Designing a minibinder for an Acetobacter N-acetyltransferase

The target is an N-acetyltransferase from Acetobacter, or possibly one domain of it: MSEIPSLETERLLLHAPCRKDFEEFTVMRADPIVARYTSRQPEDGNATWRRLLHYRGLWGIMGFGFWMVREKQTGQFAGTIGFNEAHRGVTPSMDGISEAGWVLASWCHGKGFATEGVKAACVWLDSETPYRRSVCIIAPQNKASVRVAEKNGFTLFTKTTFMKEEVLMFARQAAEP

The site combines a helical stretch, bearing acidic and nonpolar side chains, with neighbouring loops. The starting binder has 63 residues and meets it mainly through its first helix: MRRELTEEERAEMRRLYRRIAAAYARIRRNPSGREERRLRREIRRLLAELARVTGYEPYDPFR

Modelled complex:
Amino acid sequence: MSEIPSLETERLLLHAPCRKDFEEFTVMRADPIVARYTSRQPEDGNATWRRLLHYRGLWGIMGFGFWMVREKQTGQFAGTIGFNEAHRGVTPSMDGISEAGWVLASWCHGKGFATEGVKAACVWLDSETPYRRSVCIIAPQNKASVRVAEKNGFTLFTKTTFMKEEVLMFARQAAEP
Amino acid sequence: MRRELTEEERAEMRRLYRRIAAAYARIRRNPSGREERRLRREIRRLLAELARVTGYEPYDPFR
């Protein structure tokens, strides 16, 4: 199995999920500011443990996955960014299409970290994988994530229902080589 | 969340989470056992303060 790539940006390091990340990941997932637009409730440690394993396991199965994100200067845990293959049961179907996702720790909101990290992740996906399209699903009230998607070339193409709530679906096409 | 947080409360929470993140970053640099224990006590204190500000009990991975 190839090593999981690390990505570096001006301010961020995106690195492979490891067991050592579990405590910091749990603290972030339990933050009600973060949970507001994800699970709606703070996540417990068992759920976060399974999520860490899932994020790491994607790399072995798909050749893409999630990265842990850290601020380079301080080493502080800033969140997670990456791609999934989600089978959400939404219409229109997104089965077989990479789904981008990002969740940043509350202390780093408003610093442009999500935009910066998602850009690096998308550049990597386009250059290192055969996946030419990616989608993301965002709650309409999550204005910050909508802006991140738009700044990264995701374009709204429909509204749908997921778990009995309206969500926005965005799509991005890799630039032609 | 049980109630809407004020802007002042959200700002306080962000500061506390940054201090927690800083403490974990120091632990990753492999401090002495004494220093790591001090940092973990600081993290527990900060998590208790978060619970006071929000009304939610933060998850403690050691429980």
């Amino acid at each position: 199995m190839s090593e999981i790539p690390s990505l570096e940006t001006e301010r961020l390091l995106l690195h492979a999920p490891c067991r050592k990340d579990f405590e910091e990941f749990t603290v972030m997932r339990a933050d009600p500011i973060v949970a507001r637009y994800t699970s709606r409730q703070p996540e417990d440690g068992n759920a976060t443990w399974r999520r860490l394993l899932h994020y790491r396991g994607l790399w072995g199965i798909m050749g893409f996955g999630f990265w842990m994100v850290r601020e380079k200067q301080t080493g502080q845990f800033a969140g997670t960014i990456g791609f999934n293959e989600a089978h959400r049961g939404v219409t229109p179907s997104m089965d077989g299409i990479s789904e981008a996702g990002w969740v940043l720790a509350s202390w780093c909101h408003g610093k442009g970290f999500a935009t910066e990290g998602v850009k690096a992740a998308c550049v990597w996906l386009d250059s290192e994988t055969p996946y030419r399209r990616s989608v993301c699903i965002i709650a309409p009230q999550n204005k910050a994530s909508v802006r991140v998607a738009e700044k990264n070339g995701f374009t709204l193409f429909t509204k749908t229902t997921f778990m009995k709530e309206e969500v926005l679906m965005f799509a991005r096409q890799a630039a032609e080589p | 969340m049980r109630r809407e947080l004020t802007e002042e409360e959200r700002a306080e929470m962000r500061r506390l989470y940054r201090r927690i993140a800083a403490a974990y970053a120091r632990i990753r640099r492999n401090p002495s056992g004494r220093e790591e224990r001090r940092l973990r006590r600081e993290i527990r204190r900060l998590l208790a303060e978060l619970a006071r500000v929000t009304g939610y009990e933060p998850y403690d991975p050691f429980r």

Nothing here has been assayed; all structures and binding effects are model predictions. Each mutant is built on and compared with the incumbent, the best design so far. Mutations are always in the binder, and target residues are marked as such.

Problem. Met13, in helix 1, rests against target Pro32 and Ile33. Is the Met13→Phe mutant predicted to bind worse than the start?

Solution. Yes, far worse. No reliable pose emerges, perhaps because a rigid ring cannot fit where flexible methionine does.

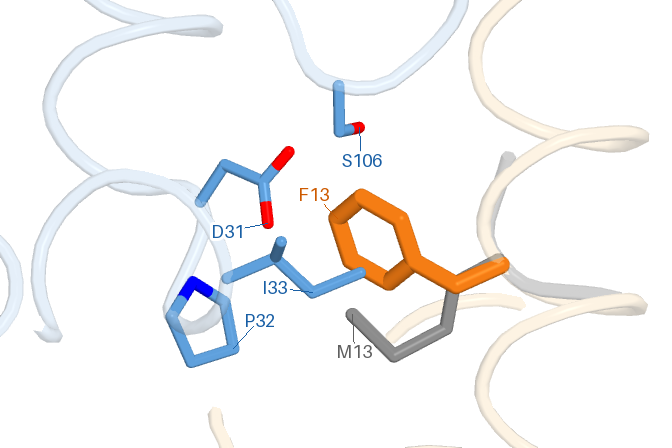
Met13→Phe (old side chain gray, new orange) with target Asp31, Pro32, Ile33 and Ser106 (blue). The close-ups each come from a single predicted structure, whose polar contacts are dashed; the text follows the consensus of the predictions, so the two can differ.

Problem. Tyr17 in helix 1 contacts target Val27 and Asp31, while Arg40 in helix 2 forms a salt bridge with target Glu23. What do Tyr17→Glu and Arg40→Gln together do to predicted affinity?

Solution. They lower it sharply, leaving no convincing placement. Both make the binder more negative beside acidic residues, so either could be responsible.

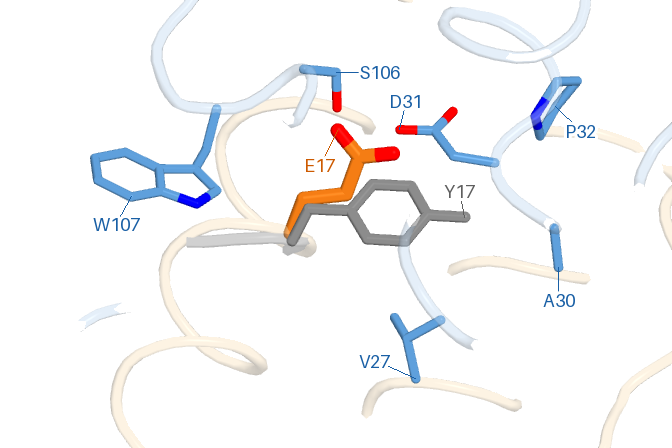
Tyr17→Glu with target Val27, Asp31 and Trp107.

Problem. Arg18 in helix 1 pairs with target Glu71 and touches target Trp107, but lies near target Lys111. If you are considering ordering Arg18→Gly, should you expect better or worse binding?

Solution. Far better, by prediction, and it becomes the incumbent. Glycine only grazes target Gln76 and Trp107, and binder Arg14 loses a hydrogen bond. Relief from crowding or charge repulsion may outweigh the lost contacts.

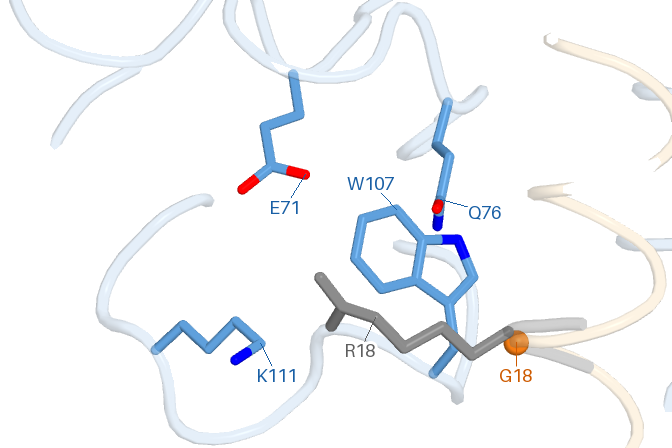
Arg18→Gly with target Glu71, Gln76, Trp107 and Lys111.

Problem. Arg40 and Phe62, the latter in the binder's tail loop, both meet target Glu23. Is the mutant with Arg40→Val and Phe62→Ile predicted to bind worse than the incumbent?

Solution. Yes, much worse, with no dependable pose. Valine cannot form the salt bridge and isoleucine lacks the ring; either loss may matter.

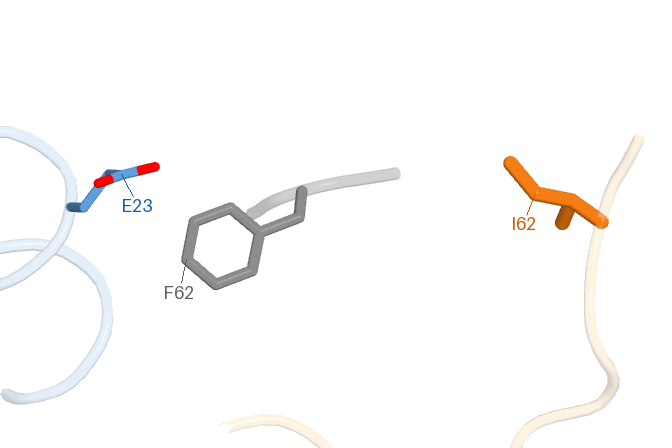
Phe62→Ile with target Glu23.

Problem. What does Arg40→Gln alone, which removes the charge paired with target Glu23, do to predicted affinity?

Solution. It lowers it greatly, and the binder's placement becomes uncertain. Neutral glutamine probably cannot replace arginine's attraction to this acidic patch.

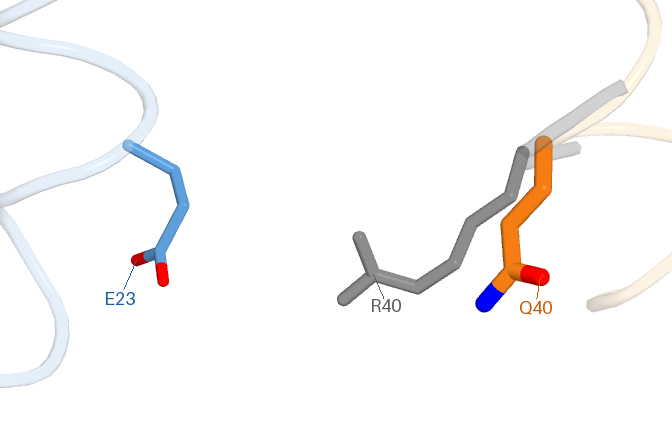
Arg40→Gln with target Glu23.

Problem. Arg10 in helix 1 leans on target Ile33, close to target Arg36. Would ordering Arg10→Ile get you a better or worse binder?

Solution. Better; predicted binding improves, and this mutant takes over. Ile10 keeps the contact with target Ile33, and binder Arg14 gains hydrogen bonds to the target backbone at Ser106 and His109. Isoleucine likely suits its nonpolar neighbour while removing repulsion between arginines.

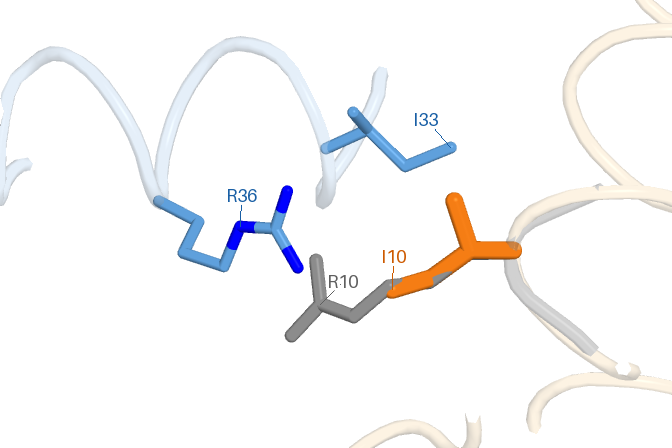
Arg10→Ile with target Ile33 and Arg36.

Problem. Tyr24 in helix 1 covers target Glu23, Glu24 and Val27, and Phe62 touches target Phe22 and Glu23. Is predicted binding worse with Tyr24→Leu plus Phe62→Tyr?

Solution. Yes, far worse. Leu24 loses target Glu23, Tyr62 loses target Phe22, and binder Arg40 loses its salt bridge. Loosening of this patch may outweigh small gains elsewhere.

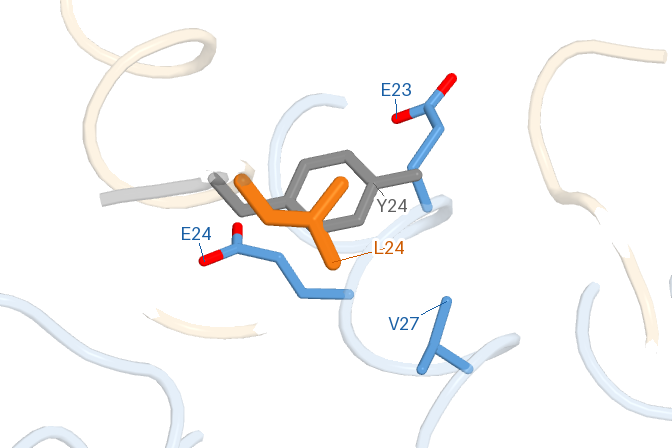
Tyr24→Leu with target Glu23, Glu24 and Val27.

Problem. Gly18 brushes target Gln76 and Trp107, while Phe62 sits against target Phe22 and Glu23. What do Gly18→Thr and Phe62→Leu do to modelled affinity?

Solution. They lower it. Threonine adds no real packing, and Leu62 no longer reaches target Phe22. Either added bulk or the missing ring could explain the drop.

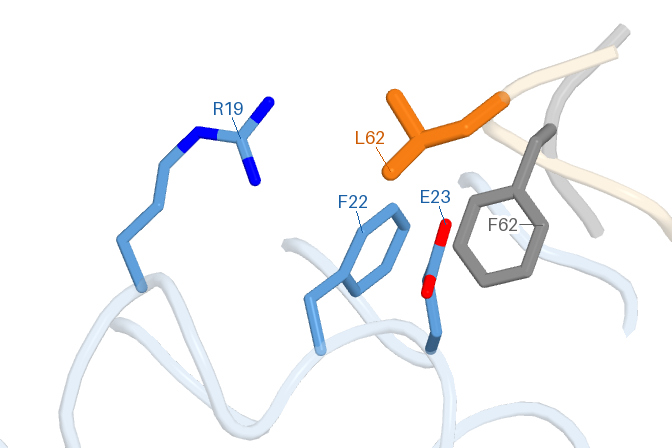
Phe62→Leu with target Arg19, Phe22 and Glu23.

Problem. Tyr17 lies on target Val27 and Asp31, and Ala22, further along helix 1, skims target Gln76. Before ordering Tyr17→Arg with Ala22→Met, would you expect better or worse binding?

Solution. Worse; predicted binding drops steeply, with no trustworthy pose. Arginine may replace the ring poorly, or methionine may crowd the target loop.

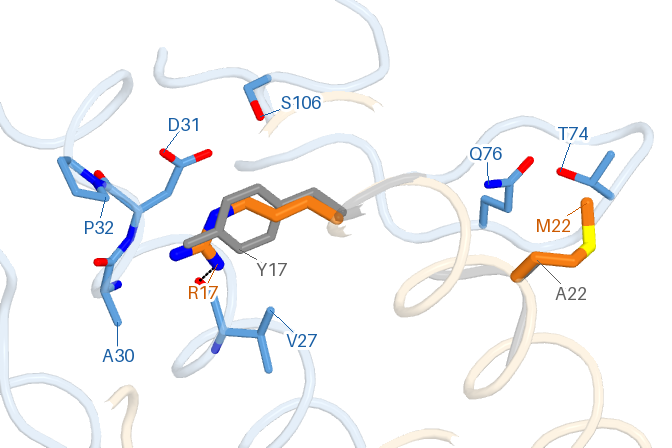
Tyr17→Arg and Ala22→Met with target Val27, Asp31 and Gln76.

Problem. Met13 contacts target Pro32 and Ile33, and neighbouring Arg14 hydrogen-bonds to the target backbone at Ser106 and His109. Is Met13→Ile with Arg14→Leu predicted to bind worse?

Solution. Yes, by a wide margin, and no clear binding mode appears. Leucine cannot make those hydrogen bonds and branched isoleucine may fit badly, but their effects cannot be separated.

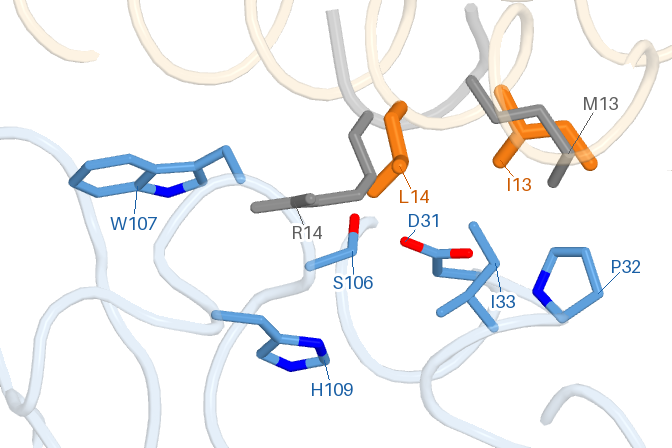
Met13→Ile and Arg14→Leu with target Pro32, Ile33, Ser106 and His109.

Problem. Ala21 in helix 1 nestles against target Gln76 and Trp107. What does Ala21→Leu do to computed affinity?

Solution. It lowers it drastically. The binder finds no reliable placement, suggesting that this space fits a methyl group but not leucine.

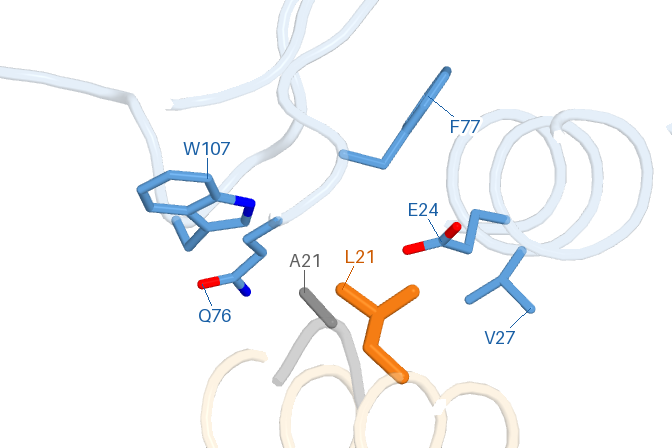
Ala21→Leu with target Val27, Gln76, Phe77 and Trp107.

Problem. Arg28, late in helix 1, forms salt bridges with target Asp21 and Glu24 beside target Arg70. Phe62 contacts target Phe22 and Glu23. If you order Arg28→Ile with Phe62→Arg, should binding improve or drop?

Solution. Predicted binding drops heavily. The pose shifts, and neither new side chain holds a lasting contact. Losing the salt bridges, the ring or both probably unseats the binder.

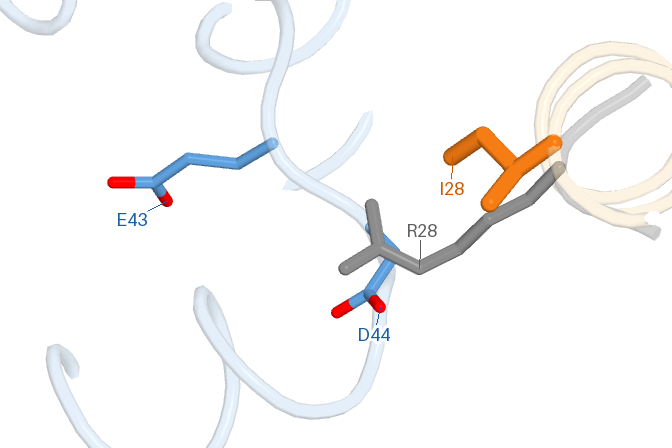
Arg28→Ile with target Glu43 and Asp44, the old binder laid onto the new pose.

Problem. Tyr24 spans target Glu23, Glu24 and Val27. Is Tyr24→Leu alone predicted to bind worse than the incumbent?

Solution. No, it is about equivalent, and the incumbent stays. Leu24 touches only target Glu24, but gains elsewhere, including a hydrogen bond from binder Arg28 to the backbone of target Lys20, may compensate. This implicates Phe62→Tyr, alone or in combination, in the earlier pair's decline.

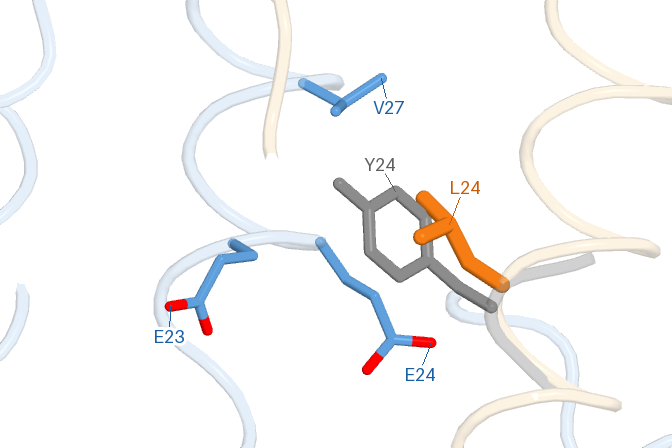
Tyr24→Leu with target Glu23, Glu24 and Val27.

Problem. Tyr17 meets target Val27 and Asp31, and Phe62 meets target Phe22 and Glu23. What do Tyr17→Val and Phe62→Tyr do to predicted affinity?

Solution. They lower it severely. Val17 touches target Trp107 instead, and Tyr62 trades target Phe22 for a hydrogen bond to target Arg19. The new contacts apparently cannot replace the original aromatic packing.

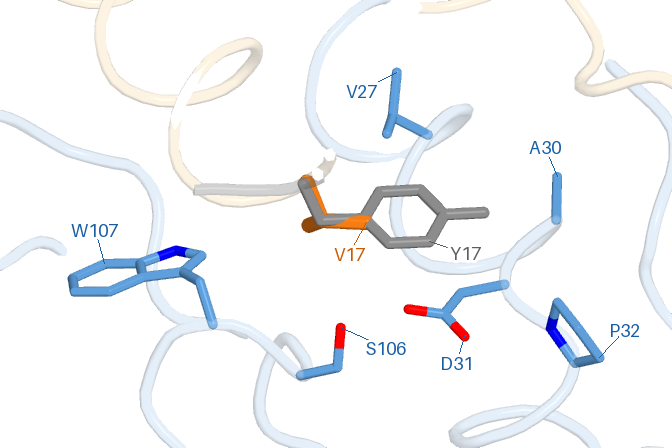
Tyr17→Val with target Val27, Asp31 and Trp107.

Problem. Arg2, in the binder's opening loop, has no stable partner, while Tyr24 contacts target Glu23, Glu24 and Val27. Would ordering Arg2→Ile with Tyr24→Leu get you better or worse binding?

Solution. Better; predicted binding improves, and both mutations are kept. Ile2 settles against target Pro32, Ala35, Arg36, Arg40, Gln41 and Pro42. Leu24 retains target Glu24, though binder Arg40 and Phe62 let go of target Glu23. Since Tyr24→Leu alone is neutral, the gain probably comes from an uncharged side chain anchoring the loop.

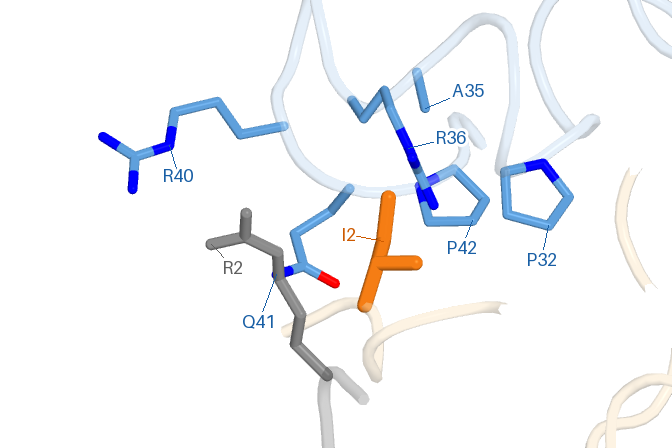
Arg2→Ile with target Pro32, Ala35, Arg36, Arg40, Gln41 and Pro42.

Problem. Ile2 now occupies that patch between target Pro32 and Pro42. Is the Ile2→Tyr mutant predicted to bind worse?

Solution. No, it is about the same, so Ile2 stays. Tyrosine touches just those prolines, suggesting that nonpolar contact with them is sufficient.

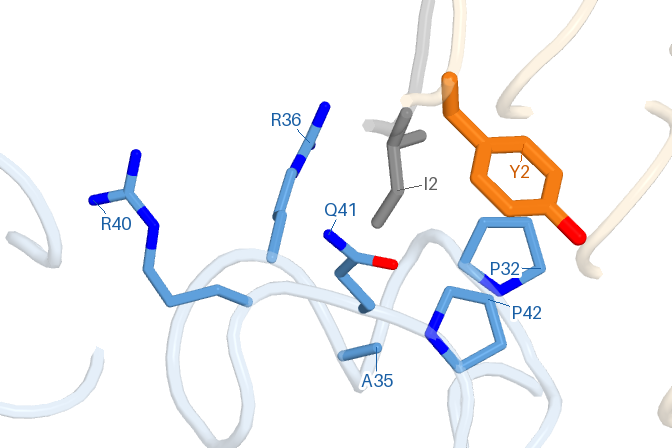
Ile2→Tyr with target Pro32, Arg36 and Pro42.

Problem. Arg28 pairs with target Asp21 and Glu24 and hydrogen-bonds to the backbone of target Lys20. Adjacent Arg29 bonds to the backbone of target Thr74. What do Arg28→Met and Arg29→Glu do to modelled affinity?

Solution. They lower it greatly, leaving no credible pose. The helix end likely loses its polar anchors, though neither mutation can be singled out.

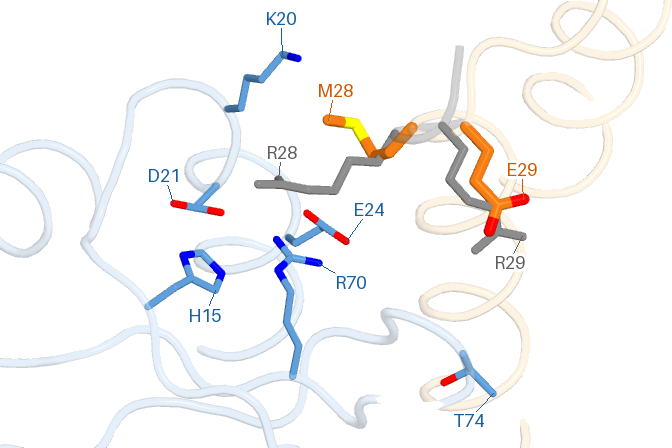
Arg28→Met and Arg29→Glu with target Lys20, Asp21, Glu24 and Thr74.

The best design carries Arg2→Ile, Arg10→Ile, Arg18→Gly and Tyr24→Leu. Its interface is modelled with confidence, and it is predicted to bind far better than the start: MIRELTEEEIAEMRRLYGRIAAALARIRRNPSGREERRLRREIRRLLAELARVTGYEPYDPFR

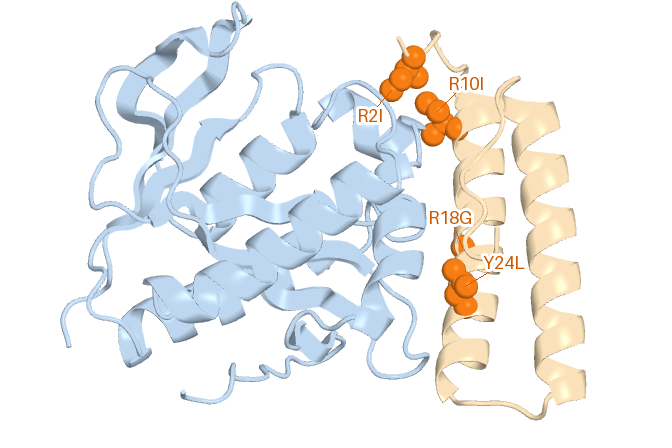
The final complex, target pale blue and binder pale orange, with side chains that differ from the start as orange spheres.

Against this target, the predictions favor nonpolar packing around target Pro32 and Ile33, supplied by isoleucine or tyrosine at binder position 2, isoleucine at 10 and methionine rather than phenylalanine at 13. Facing target Gln76 and Trp107, they favor small binder residues, Gly18 and Ala21. Position 24 accepts tyrosine or leucine.

They also favor arginine at binder position 40, although its salt bridge is absent from the final model. Paired mutations suggest, less directly, keeping binder Tyr17 and Phe62 as aromatic side chains, Arg28 for target Asp21 and Glu24, and Arg14 and Arg29 for the target's loops. They disfavor extra bulk at positions 13 and 21, positive charge beside target Arg36 or Lys111, and removing positive charge opposite the acidic helix.